The DUF4364 family protein presents a binder with a mixed surface. Much of the site is greasy, formed by aromatic and aliphatic side chains on several helices, yet lysines, an arginine and acidic residues lie among them. A partner must bury enough hydrophobic surface to hold on while leaving no charge badly matched. The binder examined here was a 76-residue helical miniprotein. Structures and binding outcomes alike came from a structure prediction model's assessment of the interface; none was measured.

Target sequence: MFQSINELATNKLILLYLISKIKMPLSHAQITQFIMERAYMDYFSLQQYLTELIDANLIVSQQENHKTRYIIANKGITTLEYFINRIPENIRLEIDEYIKKNRQQLKKELEITAEYIPEKHSEYMVHCKVKENDITLMDLQLSVASKEQAKKICENWRRNAQNLYGSILSSLIQNPPDE
Starting binder: SNKELLISVIRALKEAVKMGFSDEEVIEEVKEVAKKYGIEEMDEEIEFLILVALLMPAKQAMKVLDEIEEEIDEEQ

Predicted complex (target, then binder):
């Protein structure tokens, strides 16, 4: 019993690690392709584990144009941090290399924009957007009181939209940590 | 005594799952139980039990923790 449960737990941690490394919604097809190519687990187990991770609030799924995408939740990040060493080192390295090799292709599929417009009396409206394949993933509008703040927000968004999108989404989906 | 520790940890974990405790609350509850048995460092078995509680939906976690508890009791 302990051995089969330990294998199940390790496989769930593998999925958390994969989903966490990109800091953006990861599609069901991308996860499936990577997992099946490496034979980490069979297809039925993969589907079951993804459902169980959602039900345990470790990842969140979203539907866009009939496609399912996943992002790691705050609870998933915390759990992964505590137990990362239970994931075999060779598997962590394989995932890291996959992400490194494919990172630029994934970035090219994103459309990232940021601009600011002066409004009345020293106010600025900042508009930050990220789209994937013509689907708006996030569209933020912020009012700020200084041009310097507006410029900084736009520069940070352009440089780091993928991470910012993931962090914001994660924060909004999580139940508050009871404070 | 290790058997008693593990059973106490399992029971604390089941209560934490029922109450919907956060990850930090779950870990702290287990640390407090371990402290009562003179254990300051959590070993691999205790960490595995915590992992079961955190990785599984509440219903699944309860079932798995019950099964582990029964197995430990059968080793009398």
């Amino acid at each position: 019993m302990f051995q089969s449960i330990n294998e199940l737990a390790t496989n769930k941690l593998i999925l958390l690690y994969l989903i966490s490394k990109i800091k953006m919604p990861l599609s069901h097809a991308q996860i499936t392709q990577f997992i099946m190519e490496r034979a980490y687990m069979d297809y039925f187990s993969l589907q079951q584990y993804l459902t169980e991770l959602i039900d345990a609030n470790l990842i969140v799924s979203q539907q866009e144009n009939h496609k399912t995408r996943y992002i790691i939740a705050n609870k998933g990040i915390t759990t992964l941090e505590y137990f990362i060493n239970r994931i075999p080192e060779n598997i962590r390295l394989e995932i890291d290399e996959y992400i490194k090799k494919n990172r630029q292709q994934l970035k090219k599929e994103l459309e990232i924009t940021a601009e600011y417009i002066p409004e009345k009396h020293s106010e600025y409206m900042v508009h930050c957007k990220v789209k994937e394949n013509d689907i708006t993933l996030m569209d933020l509008q912020l009012s700020v009181a200084s041009k310097e703040q507006a410029k900084k927000i736009c520069e940070n968004w352009r440089r780091n939209a993928q991470n910012l999108y993931g962090s914001i989404l994660s924060s909004l989906i999580q139940n508050p940590p009871d404070e | 005594s290790n058997k008693e520790l593990l059973i106490s940890v399992i029971r604390a974990l089941k209560e934490a799952v029922k109450m919907g405790f956060s990850d930090e609350e779950v870990i702290e509850e287990v640390k407090e139980v371990a402290k009562k048995y003179g254990i300051e460092e959590m070993d691999e078995e205790i960490e595995f039990l915590i992992l079961v509680a955190l990785l599984m939906p509440a219903k699944q976690a309860m079932k798995v923790l019950d099964e582990i508890e029964e197995e430990i009791d059968e080793e009398q």

In the starting model, the binder's third helix supplied most of the contacts. Its Phe48 lay against target Ile5 and Asn6, Leu51 against target Ala9, Leu13, Phe83 and Arg86, and Leu55 against a neighboring group that included target Lys12. Helix 2 contributed Asp23 and Ile27, helix 4 reached target Met1, Phe2 and Ile5, and Pro57 sat in the loop between helices 3 and 4. Each mutant below was compared with the template, meaning the best design up to that point.

The first substitution was Ile68 to Leu, on helix 4. The mutant ranked higher than the starting design and became the template. Both side chains touched target Phe2 and Ile5, so the gain probably reflects a better fit of the same greasy bulk. Binder Phe48 also picked up target Phe2, while Leu51 lost target Arg86.

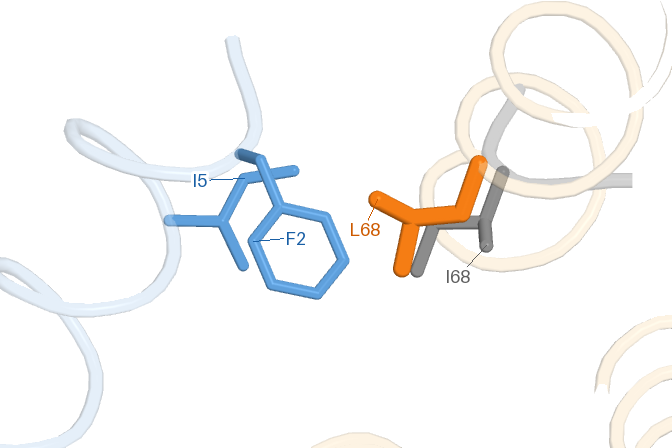
Ile68 to Leu beside target Phe2 and Ile5, with the old side chain gray, the new one orange and the target's residues blue. Dashes in these pictures mark polar contacts in a single prediction; the text follows the consensus of the predictions, so the two can differ.

Next came Pro57 to Arg, in the loop. This mutant was a far poorer predicted binder, and the template stayed as it was. Proline had rested against target Glu52, Asp55 and Ala56; the arginine could not be placed with confidence. Opposite charges might have been expected to attract here, so charge alone does not account for the drop.

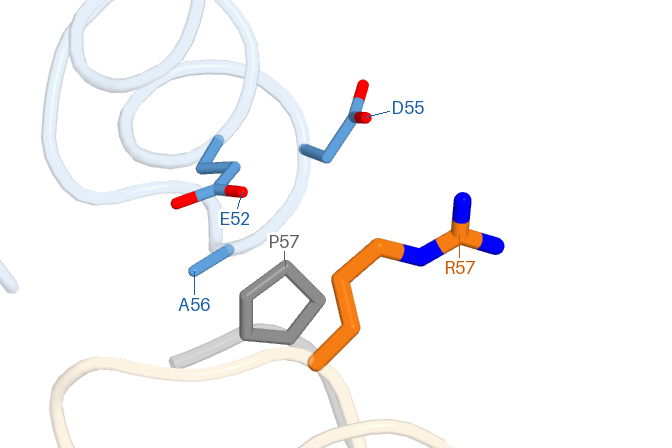
Pro57 to Arg near target Glu52, Asp55 and Ala56.

Two substitutions were then made together: Lys31 to Arg on helix 2 and Phe48 to Ile on helix 3. The double mutant ranked far higher and became the template. Residue 31 had no steady target contact before or after. Ile48 kept target Phe2, Ile5 and Asn6 but gave up Arg86. On helix 2, Asp23 gained a hydrogen bond to the backbone of target Thr79, and Ile27 reached target Phe83. The pair cannot be split on this evidence, though a smaller aliphatic side chain at 48 may have suited the site.

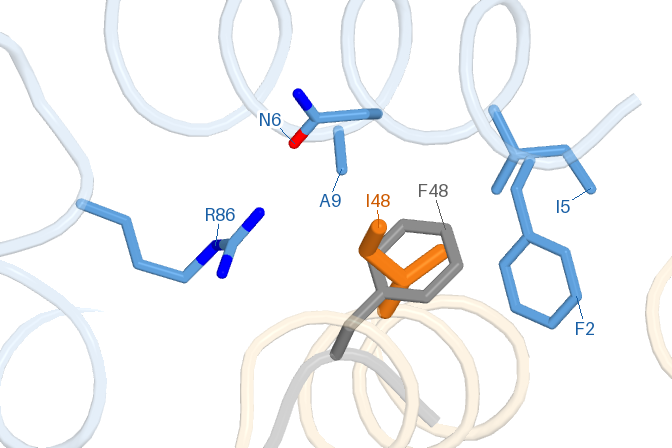
Phe48 to Ile among target Phe2, Ile5, Asn6, Ala9 and Arg86.

Glu71 to Arg, on helix 4, reversed a charge. The mutant ranked level with the template, which was kept. Glu71 had only grazed target Met1, whereas Arg71 made fuller contact, but binder Val64 let go of target Ile5. Met1 has an uncharged side chain, which may be why the reversal mattered little.

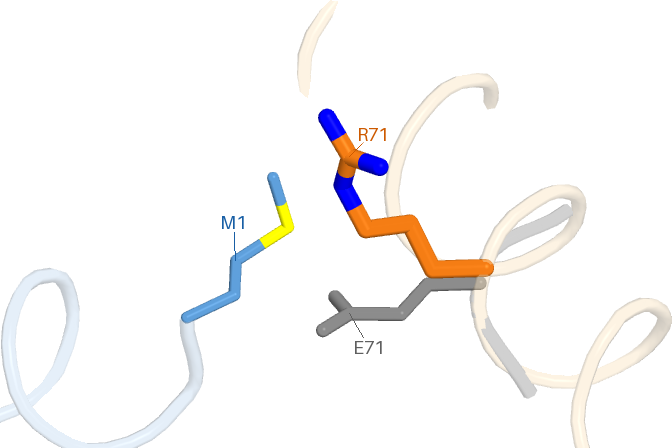
Glu71 to Arg facing target Met1.

Asp23 to Val, on helix 2, replaced a charged side chain with a greasy one. The mutant was a better predicted binder and became the template. Asp23 had touched target Lys75 and Thr78 and hydrogen-bonded to Thr79; Val23 gave up those bonds and lay against target Thr78 and Tyr82. Hydrophobic contact with the tyrosine ring may have outweighed the lost polar ones.

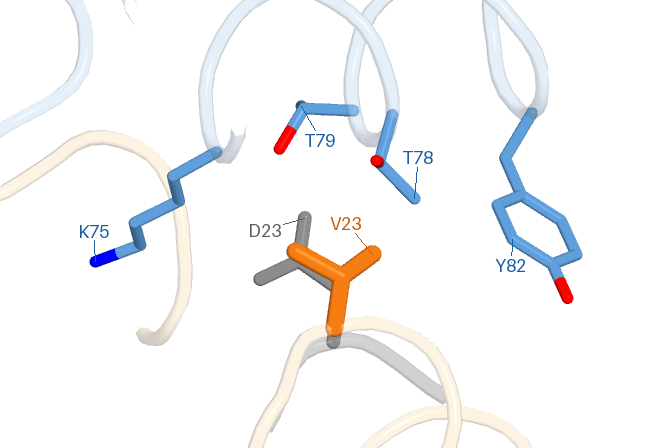
Asp23 to Val near target Lys75, Thr78, Thr79 and Tyr82.

On helix 3, Leu49 to Ile and Ile50 to Val were tried together. No clear change in rank followed, and the template was retained. Residue 49 still met target Phe2 and residue 50 still met target Phe83. Swapping one aliphatic side chain for another probably preserved the character of both contacts.

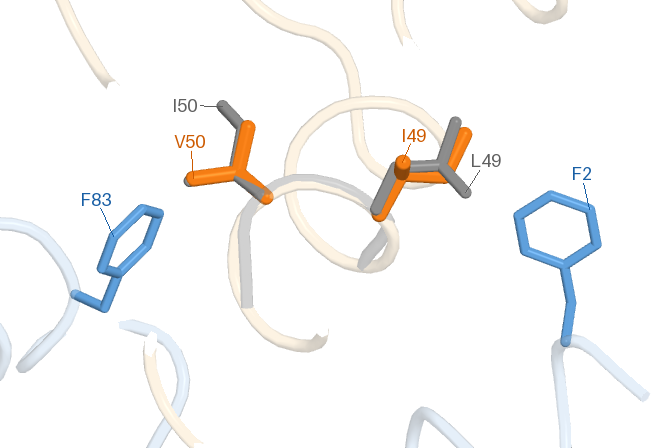
Leu49 to Ile and Ile50 to Val beside target Phe2 and Phe83.

Glu45 to Asp and Leu54 to Ile, also on helix 3, formed another pair. The double mutant was expected to bind about as well as the template, which remained in place. Asp45 kept target Phe2, and Ile54 kept target Thr79 while its backbone gained a hydrogen bond to target Lys75. Both substitutions were conservative, one in charge and the other in greasiness, which fits the small effect.

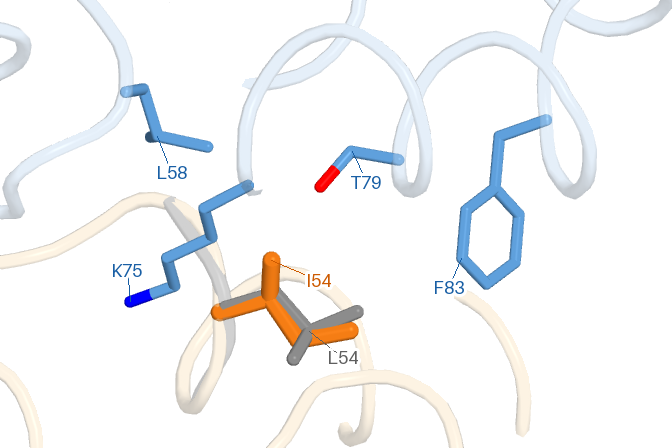
Leu54 to Ile near target Leu58, Lys75, Thr79 and Phe83.

Val23 to Glu on helix 2 was combined with Val52 to Trp on helix 3. This mutant ranked far lower, so the template was unchanged. Glu23 formed a salt bridge with target Lys75 but lost Tyr82, while Trp52 still met target Ile5. Elsewhere, Leu51 lost target Arg86 and Met56 lost target Leu8. The new charge pairing evidently did not compensate, but the harm cannot be assigned to either substitution.

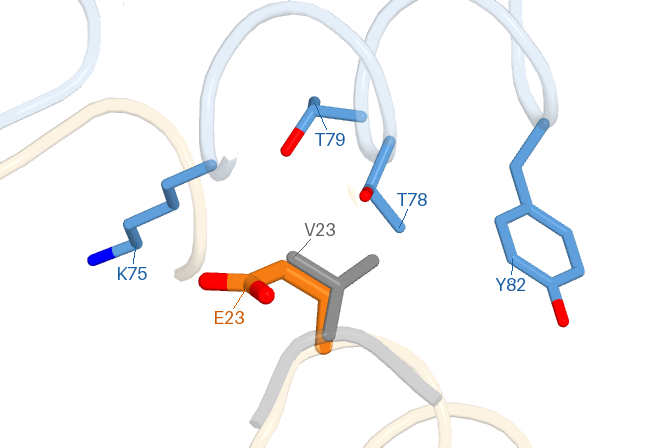
Val23 to Glu near target Lys75, Thr78, Thr79 and Tyr82.

Val64 to Met, on helix 4, lengthened a greasy side chain. The mutant ranked about the same, and the template carried on. Met64 contacted target Ile5 more fully than valine had, and binder Gln60 gained a hydrogen bond to target Glu52. Against that, Val52 lost Ile5 and Met56 lost Leu8, so the gains and losses may have offset one another.

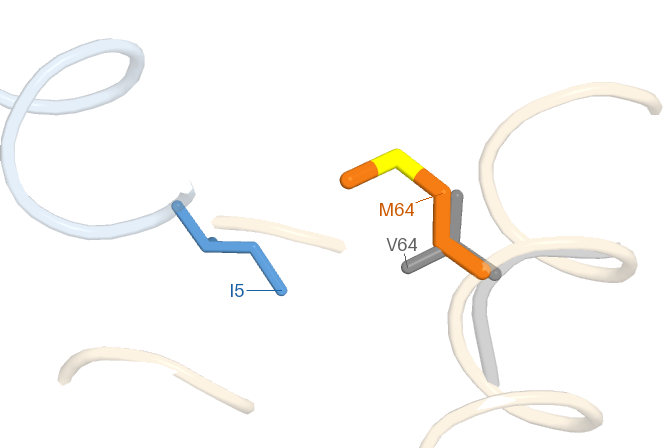
Val64 to Met beside target Ile5.

Glu24 to Ser, on helix 2, removed a charge. Predicted affinity was essentially unchanged, and the template stood. Both the glutamate and the serine made only marginal contact with target Thr78 and Tyr82, so there was probably little interaction to lose.

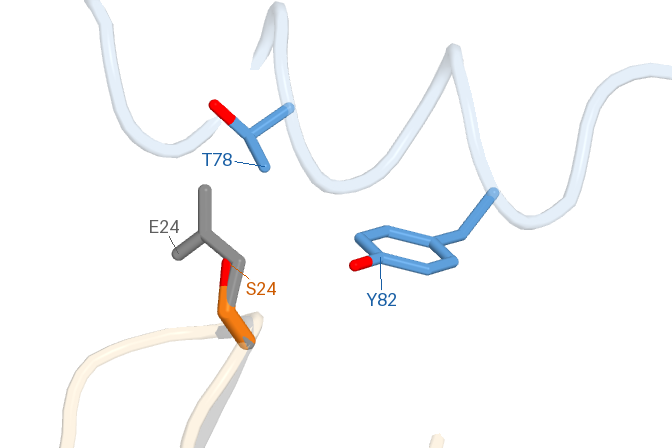
Glu24 to Ser near target Thr78 and Tyr82.

Leu55 to Phe placed an aromatic ring on helix 3. The mutant was expected to reduce affinity, and the template was kept. Yet Phe55 retained target Ala9 and Lys12, along with the backbone hydrogen bond to Lys12, and added Leu13, Leu16, Leu53, Leu58 and Thr79. The contacts therefore do not explain the result; the ring may simply have been too bulky.

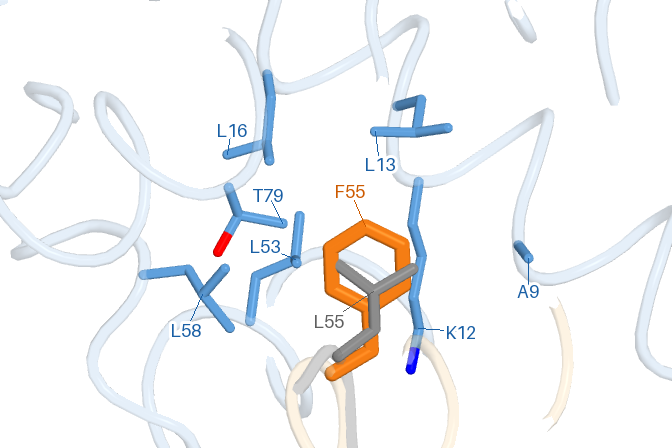
Leu55 to Phe among target Ala9, Lys12, Leu13, Leu16, Leu53, Leu58 and Thr79.

Ile48 to Phe restored the starting residue on helix 3, this time as a lone substitution. The mutant ranked lower, leaving the template in place. Phe48 still touched target Phe2, Ile5 and Asn6, but nearby Glu45 and Leu49 both lost Phe2, and Val52 lost Ile5. The larger ring may have disturbed its neighbors' contacts.

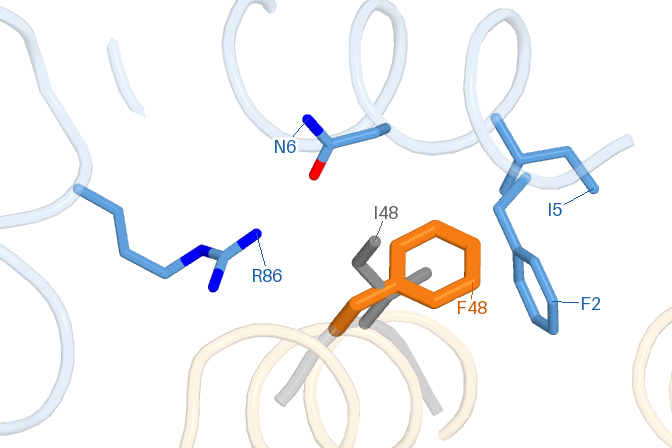
Ile48 to Phe among target Phe2, Ile5, Asn6 and Arg86.

Leu54 to Tyr, on helix 3, introduced a ring with a hydroxyl. It made a far poorer predicted binder, and the template did not change. Leu54 had rested on target Thr79; Tyr54 met Lys75 instead, and binder Ile27 lost target Phe83. Isoleucine had been tolerated here alongside another substitution, so the added size or polarity of tyrosine may be the problem.

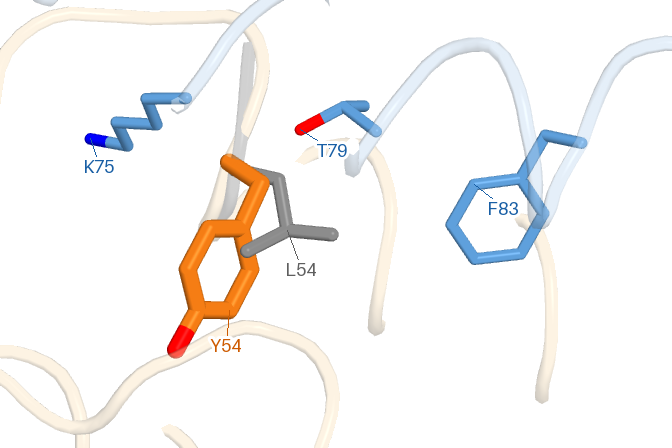
Leu54 to Tyr near target Lys75, Thr79 and Phe83.

Glu44 to Asp on helix 3 was paired with Pro57 to Glu in the loop. The double mutant ranked on a par with the template, which was retained. Asp44 formed a salt bridge with target Arg86, where Glu44 had made only slight contact. Glu57 kept target Asp55 but lost Glu52, and Val52 lost Ile5. The added charge pairing may have been offset by the lost contacts.

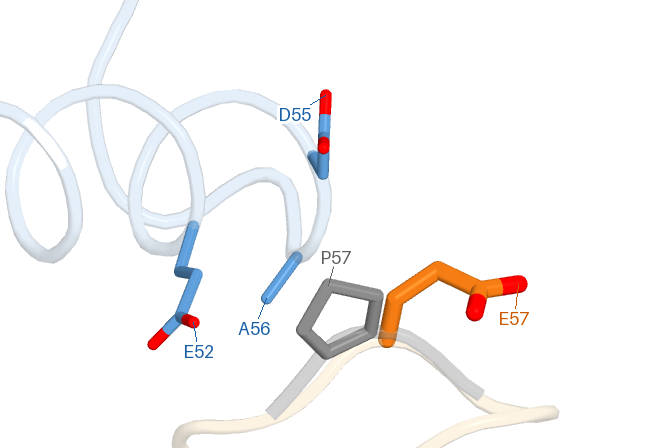
Pro57 to Glu near target Glu52, Asp55 and Ala56.

Met56 to Asn, in the loop, exchanged a greasy side chain for a polar one. No clear difference in predicted binding resulted, and the template held. Met56 had touched target Leu8; Asn56 instead hydrogen-bonded to target Lys12. One kind of contact may have substituted for the other.

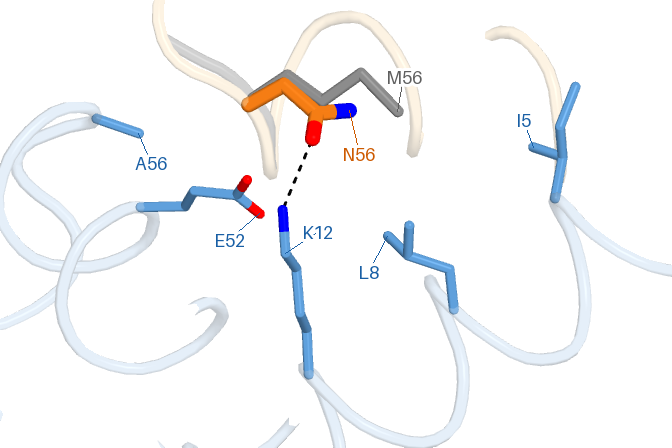
Met56 to Asn near target Ile5, Leu8, Lys12, Glu52 and Ala56.

Glu44 to Asn, on helix 3, took away the negative charge. This mutant, too, ranked about level, and the template remained. Asn44 gained a hydrogen bond to target Arg86, where glutamate had made only slight contact. A polar side chain appears sufficient here, with or without charge.

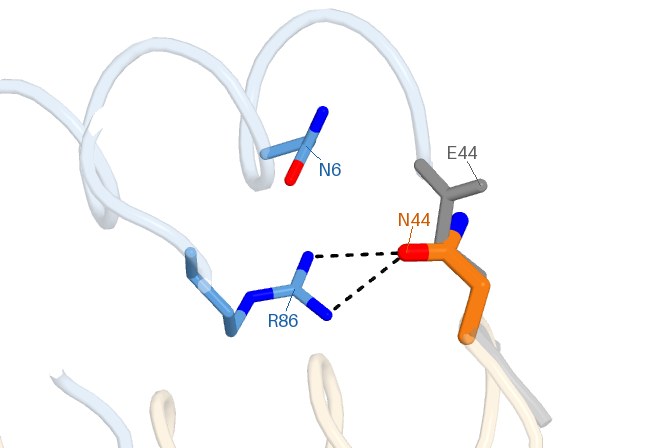
Glu44 to Asn near target Asn6 and Arg86.

Pro57 to Glu was then combined with Glu71 to Asp on helix 4. Rank was again about the same, and the template was not replaced. Glu57 kept target Asp55 but not Glu52, and the shorter Asp71 only skimmed target Met1, where Glu71 had made fuller contact. Both contacts were probably minor contributors.

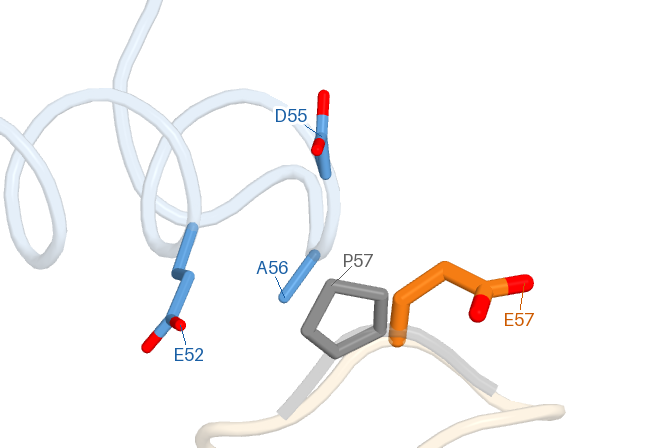
Pro57 to Glu near target Glu52, Asp55 and Ala56.

The overall best was therefore the Asp23 to Val mutant, which also carried Ile68 to Leu, Lys31 to Arg and Phe48 to Ile. It ranked far higher than the starting design, with a confidently predicted interface.

Final binder: SNKELLISVIRALKEAVKMGFSVEEVIEEVREVAKKYGIEEMDEEIEILILVALLMPAKQAMKVLDELEEEIDEEQ

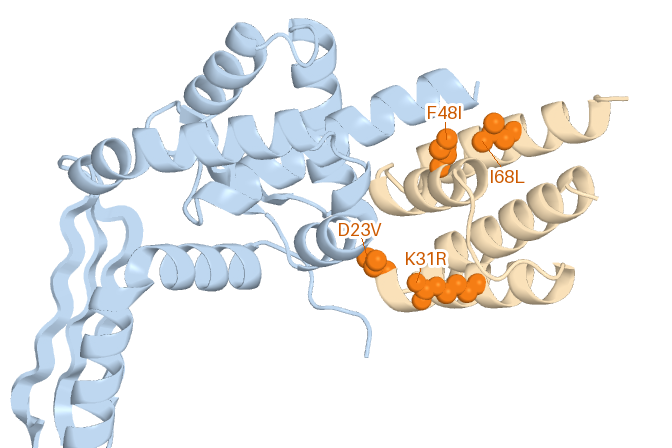
The whole final complex, with the target pale blue, the binder pale orange and the side chains that differ from the start shown as orange spheres.

The predictions favor a binder that meets this target with a mainly aliphatic third helix. Position 48 favored isoleucine over phenylalanine against target Phe2, Ile5 and Asn6, a preference supported by the single reversal. Position 55 favored leucine over phenylalanine, even though the ring made more contacts. At 54, leucine served well, isoleucine appeared acceptable in a paired mutant, and tyrosine was strongly disfavored. Leu51 touched target Ala9, Leu13, Phe83 and Arg86 in the final model, but was never varied.

On the flanking helices, valine was preferred to aspartate at 23, beside target Thr78 and Tyr82, and leucine to isoleucine at 68, beside target Met1, Phe2 and Ile5. Glutamate at 23 and tryptophan at 52 are best avoided together; which was worse remains unknown. In the loop, arginine at 57 should be avoided, while glutamate was tolerated there in two paired mutants.

Positions 24, 44, 56, 64 and 71 accepted the changes tried with little effect, some of them only in pairs. New hydrogen bonds or salt bridges to target Lys12, Lys75 or Arg86 did not by themselves bring a higher rank. For this site, the predictions favor well-fitted aliphatic side chains over extra bulk, and caution against counting contacts as a substitute for fit.